Q: The target is a bacterial phosphoribosyl-AMP cyclohydrolase, and the site mixes greasy side chains with charges of both signs. How does a binder cover the first without stranding the second away from water?

The target is: MSEEKKYTFATRDSKESVEQGGGFAPKFDEHGLIPAMAIDARTDEPLMLAYMNEESLKMTFEKGQAVYYSRSRKQLWHKGATSGEFQEIVEILTDCDQDALVLRVIQHGGGCCHTKRPTCFYRRVVAPKDGGQLRLKMRELAP

The starting nanobody is: EVQLVESGGGVVQPGGSLRLSCVASRISYRLEAMAWYRQTPGNQRDWLATIRIIGLEKYADSVKGRFTVSRDNAKNTVYLQMNSLRPEDTALYYCRDRVKGYWGQGTLVTVSS

Co-folded model of the target and the binder:
């Protein structure tokens, strides 16, 4: 176990400070959640979209690994803690009003998806030529 | 192809200091998740320190408190500051890009009186 550091968020004092200032002040929604998109730092492939609450985001910085919040299980979800297929944080980006996160990660193991695929984004949405029901097609993913 | 180039090695007396540098051969190459390793004759490479673009530095117990990893984005360089050097720190030192898996060729550090 490495030495654990404690981190704090800045306050959301004004629109100007949030958009132009240097403080990380993430905006959690009415359920206490912020969306987090994980992408592969090597390939820039999208891996998964999940959510964090204040606690899981702080733990992500403390562990240097992605810790999400499972909405269905209503609990913290340290991605890969059981399987060893954790997501090591390389970079975290946030948008202009700090209400979404992009996590650039080193994905350990065979992938992040319980379907045994390297990414949860393994299907492409397709609009049929003549209209009608939108469809999915499997992506051909590089190994 | 990108090459990682270590520099700053040399001969230093016990108790001395050296600063190692690691640069990529191309300026546009991002040093995102970098680590330092060392290797003594007859042994495997030992991990020493990791630094990522987000920060969150980590150190091996054997160097904690004596070595500091840092980065300078303007110079596209990662550093290993080595203080209070001991003869057992004598080794070939490598930087590694942990995202893409590249290794440098190494820079030799010799600590002797």
């Amino acid at each position: 176990m490495s030495e654990e550091k404690k981190y704090t968020f800045a306050t959301r004092d004004s629109k100007e400070s949030v958009e132009q200032g240097g403080g990380f002040a993430p905006k959690f929604d009415e359920h206490g959640l912020i969306p987090a998109m994980a992408i592969d730092a090597r390939t820039d492939e999208p891996l998964m979209l999940a959510y964090m609450n204040e606690e899981s985001l702080k733990m992500t910085f403390e562990k240097g690994q992605a810790v999400y919040y499972s909405r269905s299980r209503k609990q913290l979800w340290h991605k890969g803690a059981t399987s060893g297929e954790f997501q090591e944080i390389v970079e975290i980006l946030t948008d202009c009003d700090q209400d979404a996160l992009v996590l650039r990660v080193i994905q350990h193991g065979g992938g992040c998806c319980h379907t045994k695929r390297p990414t949860c984004f393994y299907r492409r949405v397709v609009a049929p030529k003549d209209g009608g029901q939108l469809r999915l097609k499997m992506r051909e993913l590089a190994p | 192809e990108v090459q990682l180039v270590e520099s700053g090695g040399g001969v230093v007396q016990p108790g001395g200091s050296l600063r190692l540098s690691c640069v990529a051969s191309r300026i546009s190459y991002r040093l995102e998740a970098m680590a330092w390793y060392r290797q003594t004759p007859g042994n495997q490479r030992d991990w020493l320190a990791t630094i990522r673009i987000i920060g969150l530095e980590k150190y091996a117990d054997s160097v904690k408190g004596r070595f500091t990893v840092s980065r300078d984005n303007a110079k596209n360089t990662v550093y290993l500051q080595m203080n209070s050097l001991r003869p057992e720190d004598t080794a070939l030192y490598y930087c590694r890009d942990r995202v893409k898996g590249y290794w440098g060729q190494g820079t030799l550090v010799t600590v002797s009186s």

A: That takes a match in both shape and charge. Every structure and outcome here is computed, with no binding measurements behind it. Numbering runs sequentially along each chain, not by an antibody scheme. Replaced residues are the binder's, and the partners they touch are the target's. Each round builds on the best design so far, the reference.

Q: Binder Lys100, in CDR3, has no steady contact. Up, down or flat: where does lysine 100 to tyrosine send predicted binding?

A: Flat, so the start remains the reference. Tyr100 rests against target Arg42, a contact that apparently adds little here.

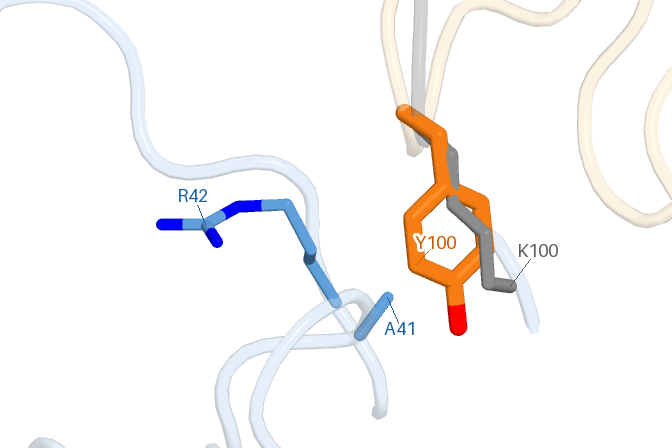
Lysine 100 to tyrosine beside Ala41 and Arg42, with the old side chain gray, the new one orange and target residues blue. Here and below, any dashes link polar atoms that lie close in one sampled model; only those that persist from model to model count as bonds in the text.

Q: Would arginine 30 to isoleucine, arginine 52 to phenylalanine, leucine 56 to tyrosine and valine 99 to isoleucine help or hurt? Arg30 pairs with Glu91. Arg52 pairs with Glu88, touches Val90 and hydrogen-bonds to the target backbone. Leu56 meets Tyr7, and Val99 meets Ala41, Arg42 and Ile106.

A: They are predicted to help, and this becomes the reference. Phe52 lies against Glu88 and Val90, while binder Lys58 takes up a salt bridge to Glu88. Tyr56 hydrogen-bonds to the Lys63 backbone, Ile99 keeps valine's partners, and Ile30 has none. More nonpolar cover with Glu88 still paired may explain the gain, though no replacement is isolated.

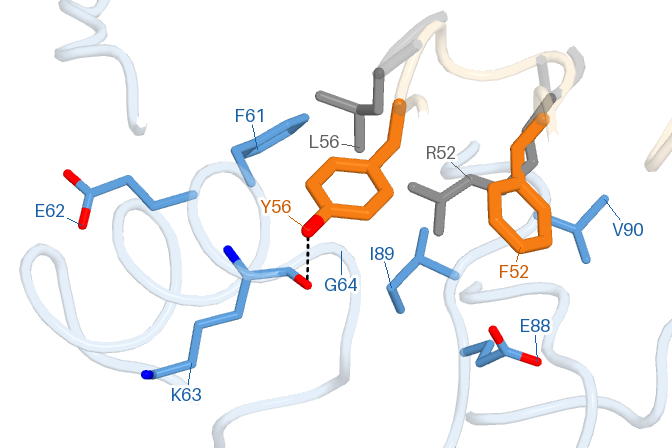
Arginine 52 to phenylalanine and leucine 56 to tyrosine, near target Lys63, Glu88 and Val90.

Q: What happens to affinity with lysine 58 to phenylalanine, at that bridge to Glu88?

A: Predicted affinity falls. Phe58 only grazes Lys63 and Gly64, probably too little to repay the lost charge pairing.

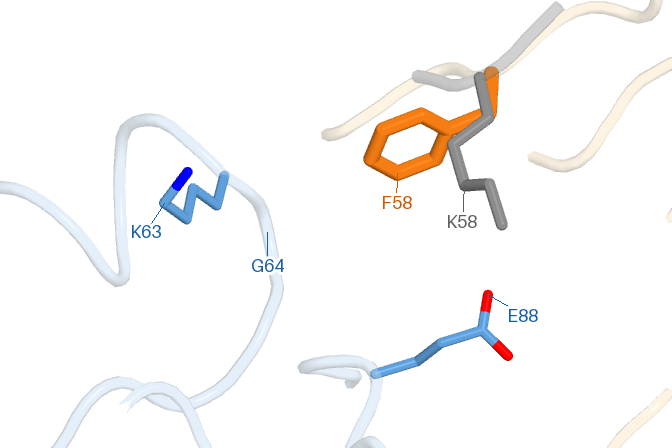
Lysine 58 to phenylalanine, with target Lys63, Gly64 and Glu88.

Q: Ile99 sits against Ala41, Arg42 and Ile106. Does isoleucine 99 to phenylalanine make a stronger binder than the reference?

A: No, it is modelled as weaker. The ring adds Val90 to those partners, but binder Arg98 loses its Glu88 bridge and its contact with Ile106. The extra bulk may displace this neighbor.

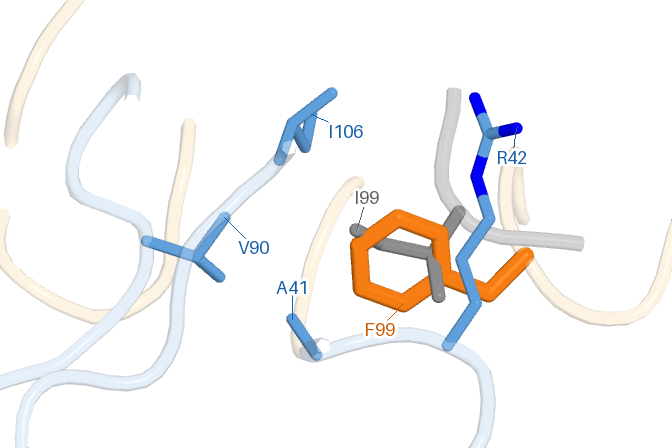
Isoleucine 99 to phenylalanine, among target Ala41, Arg42, Val90 and Ile106.

Q: Would glutamate 32 to glutamine, tyrosine 56 to valine and isoleucine 99 to glutamate hurt the grip? Glu32 pairs with Arg104, Tyr56 touches Lys63 and Gly64, and Ile99 covers the Ile106 patch.

A: Yes, predicted binding weakens greatly. Gln32 hydrogen-bonds to Glu91 and Arg104, and Val56 keeps only Gly64. Glu99 bridges to Arg104 but leaves Arg42 and Ile106, suggesting that new polar links cannot make up for lost packing.

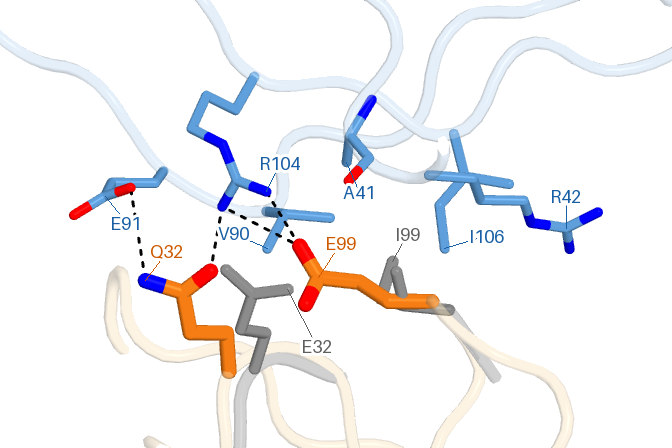
Isoleucine 99 to glutamate and glutamate 32 to glutamine, near target Glu91, Arg104 and Ile106.

Q: Take glutamate 32 to tryptophan, alanine 33 to isoleucine, lysine 58 to arginine and isoleucine 99 to glutamine. Glu32 and Lys58 hold salt bridges, Ala33 skims Val90 and Ile106, and Ile99 fills its patch. Is binding tighter?

A: No, it is predicted to be far weaker. No reliable pose emerges, so contacts cannot explain the loss.

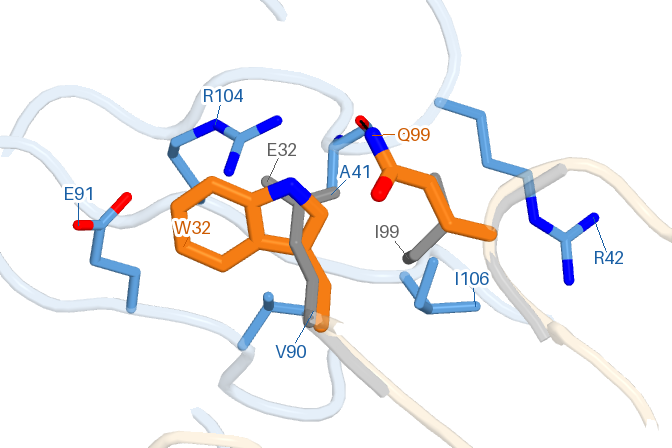
Isoleucine 99 to glutamine and glutamate 32 to tryptophan, with target Arg42, Arg104 and Ile106.

Q: Up, down or flat for glutamate 32 to isoleucine, phenylalanine 52 to tryptophan and isoleucine 54 to serine? Glu32 pairs with Arg104, and Phe52 covers Glu88 and Val90. Ile54 nestles among Phe61, Ile89, Val90 and Ile92, its backbone hydrogen-bonded to that of Val90.

A: Sharply down in the prediction, with the binder's placement uncertain. Small, polar serine plausibly suits that greasy cluster poorly, but the other replacements may share the blame.

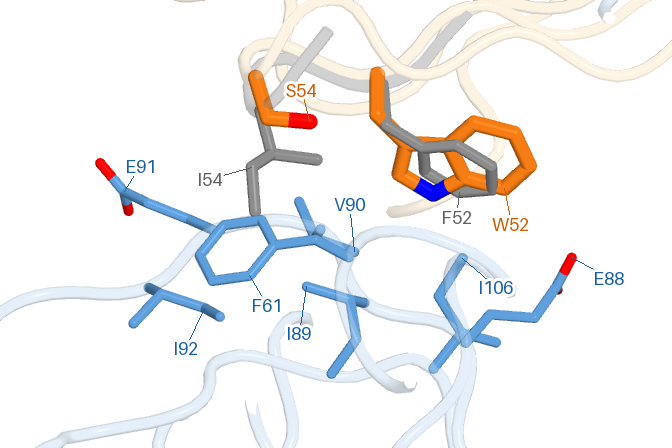
Isoleucine 54 to serine and phenylalanine 52 to tryptophan, laid onto the reference pose near target Phe61, Val90 and Ile92.

Q: Phe52 touches Glu88, and both Lys58 and Arg98 pair with it. Would phenylalanine 52 to tyrosine, lysine 58 to phenylalanine and arginine 98 to lysine help or hurt?

A: They hurt computed binding. Tyr52 hydrogen-bonds to Glu88 and Lys98 keeps arginine's contacts, but Phe58 finds no steady partner. It is the likeliest cause, since it also hurts alone.

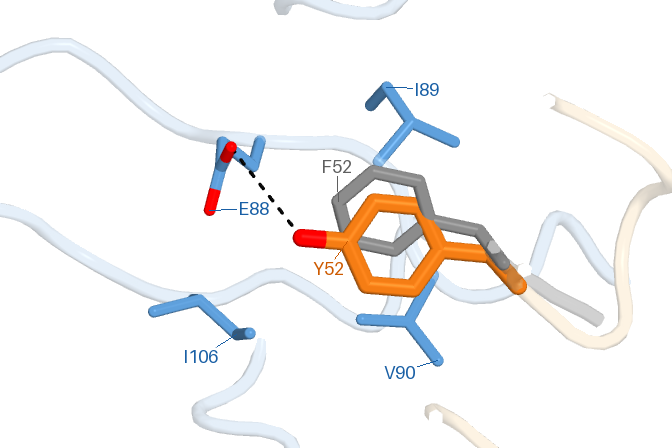
Phenylalanine 52 to tyrosine, beside target Glu88, Val90 and Ile106.

Q: What happens to affinity with alanine 33 to asparagine, phenylalanine 52 to histidine, isoleucine 53 to phenylalanine and tyrosine 56 to glutamine? The first three positions gather around Val90, and Tyr56 reaches Lys63.

A: Expected affinity falls steeply, and there is no trustworthy pose to read. Added polarity and altered shape around nonpolar Val90 are possible causes.

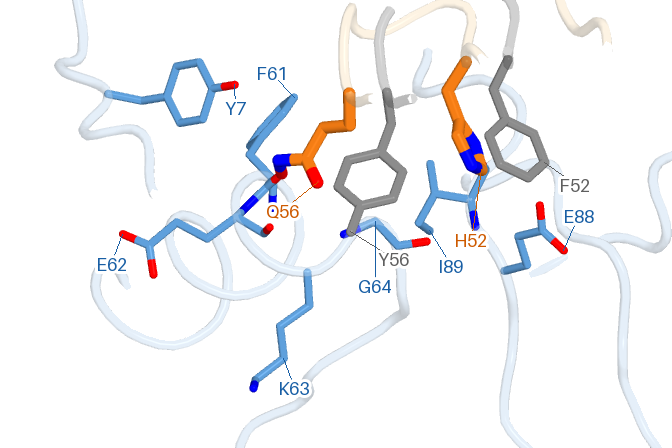
Tyrosine 56 to glutamine and phenylalanine 52 to histidine, near target Lys63, Gly64 and Glu88.

Q: Do alanine 33 to valine, phenylalanine 52 to tyrosine, tyrosine 56 to aspartate and tyrosine 59 to glycine make a stronger binder? Ala33 and Phe52 lie by Val90, Tyr56 by Lys63, and Tyr59 against Met1.

A: No, a much weaker one by prediction. Val33 touches Val90, Tyr52 bonds to Glu88 and Asp56 pairs with Lys5, while Gly59 has no partner. The binder shifts, however, and its unchanged Ile54 loses Phe61, Ile89 and the backbone bond, which probably outweighs the new contacts.

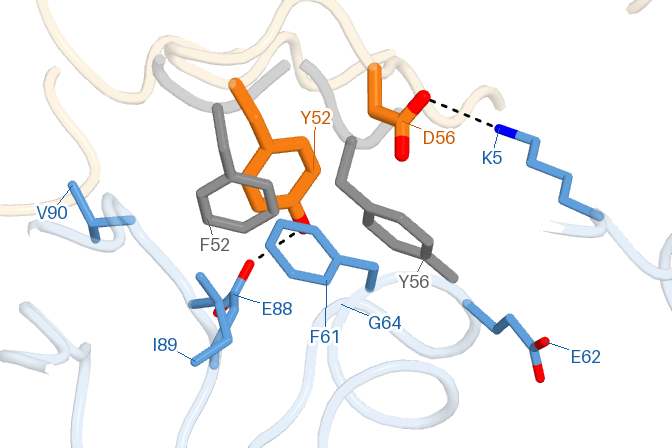
Tyrosine 56 to aspartate and phenylalanine 52 to tyrosine, with target Lys5, Glu88 and Val90.

Q: Would glutamate 32 to arginine, isoleucine 54 to phenylalanine and isoleucine 99 to tryptophan hurt the grip? These positions hold Arg104, the Phe61 cluster and the Ile106 patch, respectively.

A: Yes, modelled binding weakens severely, with no dependable pose. Arginine may repel Arg104, and the rings may be too large for the spaces isoleucine fills.

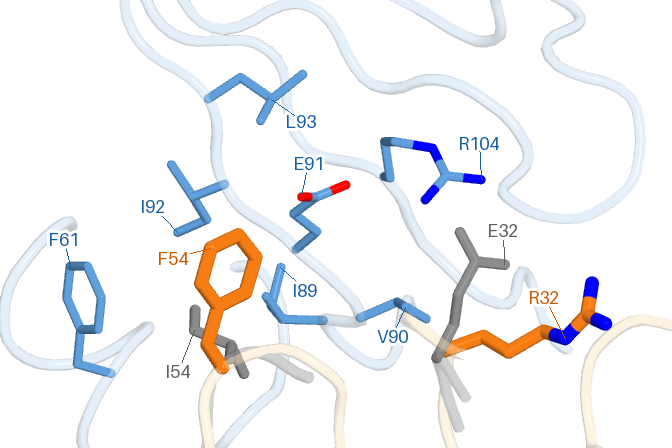
Isoleucine 54 to phenylalanine and glutamate 32 to arginine, laid onto the reference pose near target Phe61, Ile92 and Arg104.

Q: Binder Ile30, Lys100 and Gly101 lack steady contacts. Is binding tighter with isoleucine 30 to arginine, lysine 100 to tyrosine and glycine 101 to aspartate?

A: Yes, it is predicted to be tighter, and all three enter the reference. Arg30 regains its Glu91 bridge despite the nearby positive charge of target Arg104. Tyr100 leans on Arg42, and Asp101 stays free. The bridge is a plausible contributor, since Tyr100 alone is neutral in the starting design, but the effects are not separated.

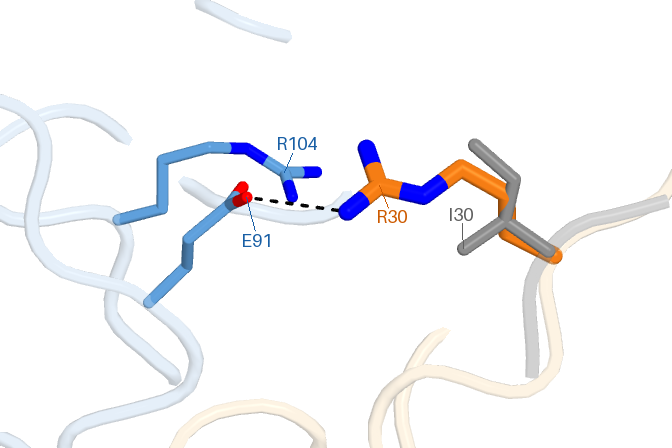
Isoleucine 30 to arginine, with target Glu91 and Arg104.

Q: Up, down or flat for tyrosine 56 to leucine, glutamate 57 to isoleucine, arginine 98 to lysine and isoleucine 99 to valine? Tyr56 now touches Ser2, Lys63 and Gly64, and Glu57 brushes Ser2. Arg98 holds Glu88 and Ile106, and Ile99 reaches Val90 besides its usual patch.

A: Flat by computation, so the reference stays. Leu56 moves to Tyr7, Ile57 has no partner, Lys98 preserves arginine's contacts and Val99 gives up Val90. Gains and losses may cancel.

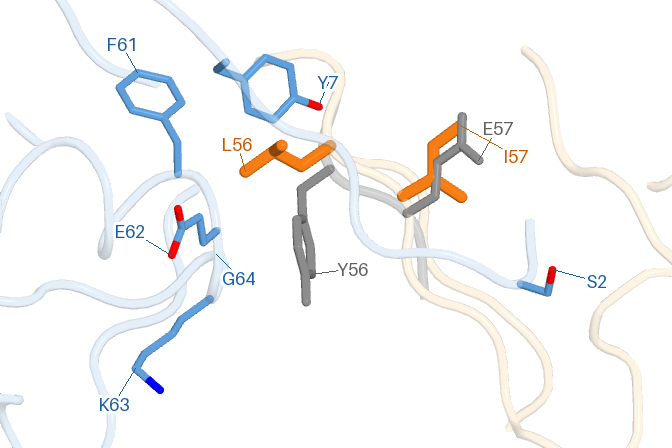
Tyrosine 56 to leucine and glutamate 57 to isoleucine, near target Ser2, Tyr7 and Lys63.

Q: Would isoleucine 53 to leucine, tyrosine 56 to glutamate, glutamate 57 to methionine and arginine 98 to lysine help or hurt? Ile53 lies on Val90 and Glu91, and the others sit as just described.

A: They hurt predicted binding badly. Leu53 and Lys98 keep the old partners, Met57 has none, and Glu56 only hydrogen-bonds to the Gly64 backbone. Binder Ile54 also stops packing against Val90. Trading a ring's packing for a charge that is costly to dehydrate may be part of the reason.

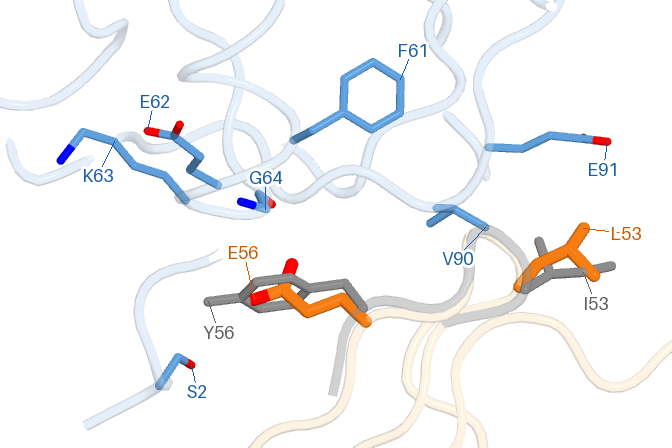
Tyrosine 56 to glutamate and isoleucine 53 to leucine, with target Gly64, Val90 and Glu91.

Q: What happens to affinity with phenylalanine 52 to tyrosine, isoleucine 54 to leucine, tyrosine 56 to leucine and arginine 98 to lysine? Phe52 and Arg98 meet Glu88, Ile54 fills the Phe61 cluster, and Tyr56 bonds to Lys63.

A: Computed affinity holds steady, and the reference stands. Tyr52 and Lys98 engage Glu88, perhaps offsetting the bridge that binder Lys58 loses. Leu54 keeps the backbone bond and much of the cluster, and Leu56 touches Tyr7 and Phe61.

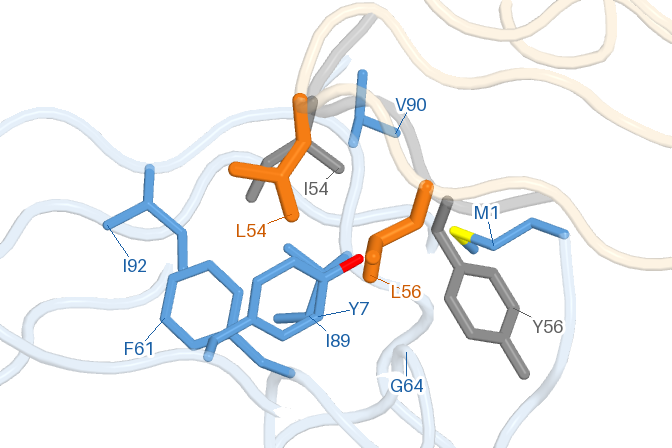
Isoleucine 54 to leucine and tyrosine 56 to leucine, among target Tyr7, Phe61, Ile89 and Ile92.

Q: Does tyrosine 56 to leucine alone, at the contact with Ser2, Lys63 and Gly64, make a stronger binder?

A: Yes, stronger in the prediction, and it becomes the reference. Leu56 returns to Tyr7, and binder Glu57 regains its original salt bridge with Lys5. That arrangement seems worth more than tyrosine's hydrogen bond. It also suggests that the second round's gain comes despite Tyr56.

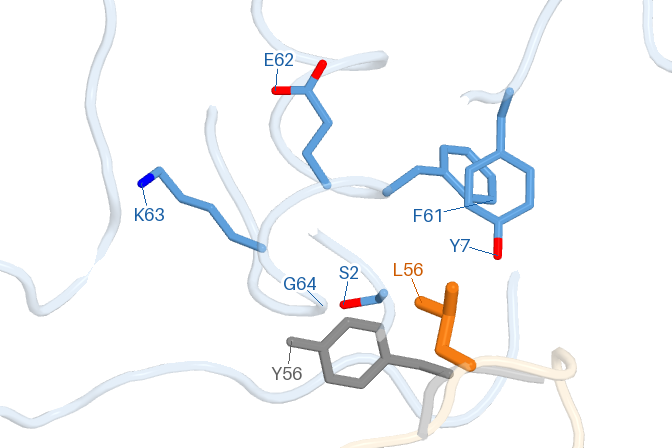
Tyrosine 56 to leucine, with target Ser2, Tyr7, Lys63 and Gly64.

Q: Would glutamate 32 to leucine, phenylalanine 52 to isoleucine and arginine 98 to histidine hurt the grip? Glu32 pairs with Arg104, Arg98 pairs with Glu88, and Phe52 covers Glu88 and Val90.

A: Yes, expected binding is far weaker. Leu32 hardly reaches the target, Ile52 keeps only Val90, and His98 offers Glu88 a hydrogen bond in place of a bridge. Binder Ile54 loses its backbone bond too, so both charge pairing and fit probably suffer.

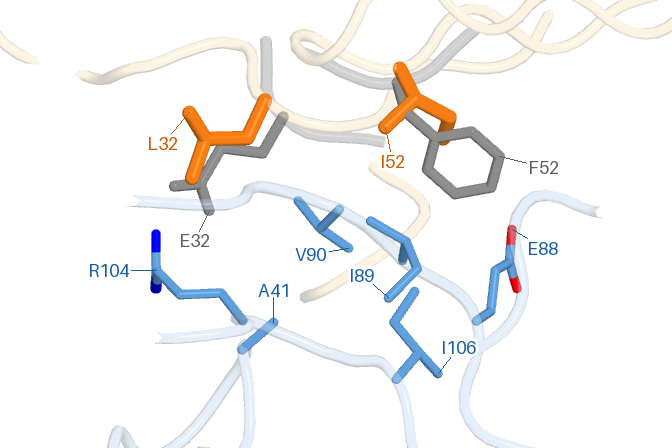
Phenylalanine 52 to isoleucine and glutamate 32 to leucine, near target Glu88, Val90 and Arg104.

Q: Is binding tighter with arginine 30 to glutamate, leucine 56 to histidine and isoleucine 99 to glycine? Their present partners are Glu91, Tyr7 and the Ile106 patch.

A: No, predicted binding is much weaker, and the pose is unresolved. Glutamate may repel Glu91, and glycine has no side chain to cover the patch.

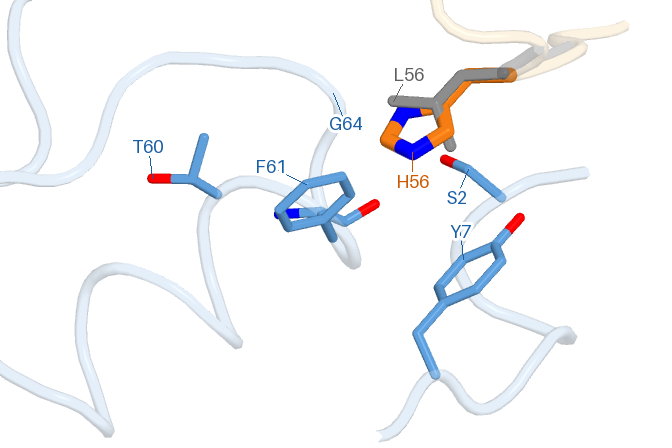
Leucine 56 to histidine, laid onto the reference pose near target Tyr7, Phe61 and Gly64.

Q: Which design comes out best overall?

A: The reference from round sixteen, which has a confidently modelled interface and is predicted to bind far better than the start. It carries arginine 52 to phenylalanine, valine 99 to isoleucine, lysine 100 to tyrosine and glycine 101 to aspartate.

Its sequence is: EVQLVESGGGVVQPGGSLRLSCVASRISYRLEAMAWYRQTPGNQRDWLATIFIIGLEKYADSVKGRFTVSRDNAKNTVYLQMNSLRPEDTALYYCRDRIYDYWGQGTLVTVSS

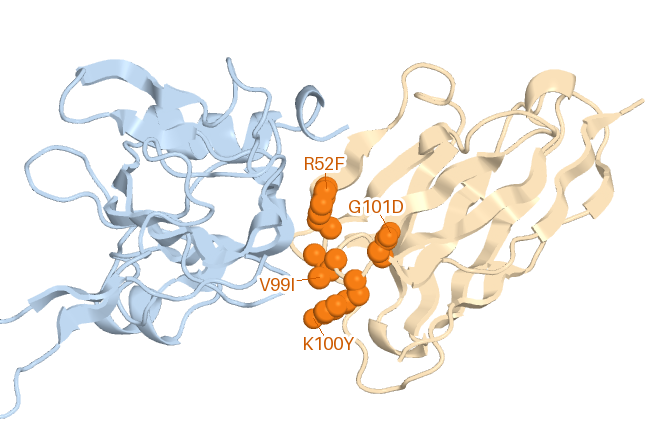
The whole final complex, with the target pale blue, the binder pale orange and side chains that differ from the start as orange spheres.

Q: What does this target want from a binder?

A: The predictions favor a close-fitting nonpolar center on the target strand around Val90. Binder Phe52, Ile53 and Ile54 supply it, with Ile54 reaching Phe61 and Ile92 and bonding backbone to backbone. On the flanks, they favor branched aliphatic side chains: Leu56 against Tyr7, and Ile99 against Ala41, Arg42 and Ile106.

Around that center they favor opposite charges, pairing binder Arg30 with Glu91, Glu32 with Arg104, Glu57 with Lys5, and both Lys58 and Arg98 with Glu88. Conservative alternatives in the binder, such as Tyr52, Leu54, Lys98 and Val99, appear tolerable in some combinations.

They disfavor phenylalanine at binder position 58 or 99, each harmful alone. Removing the acid at 32, putting an acid at 56, making 54 or 99 polar or very bulky, and unseating Ile54 also look worth avoiding, though that evidence comes from combined replacements.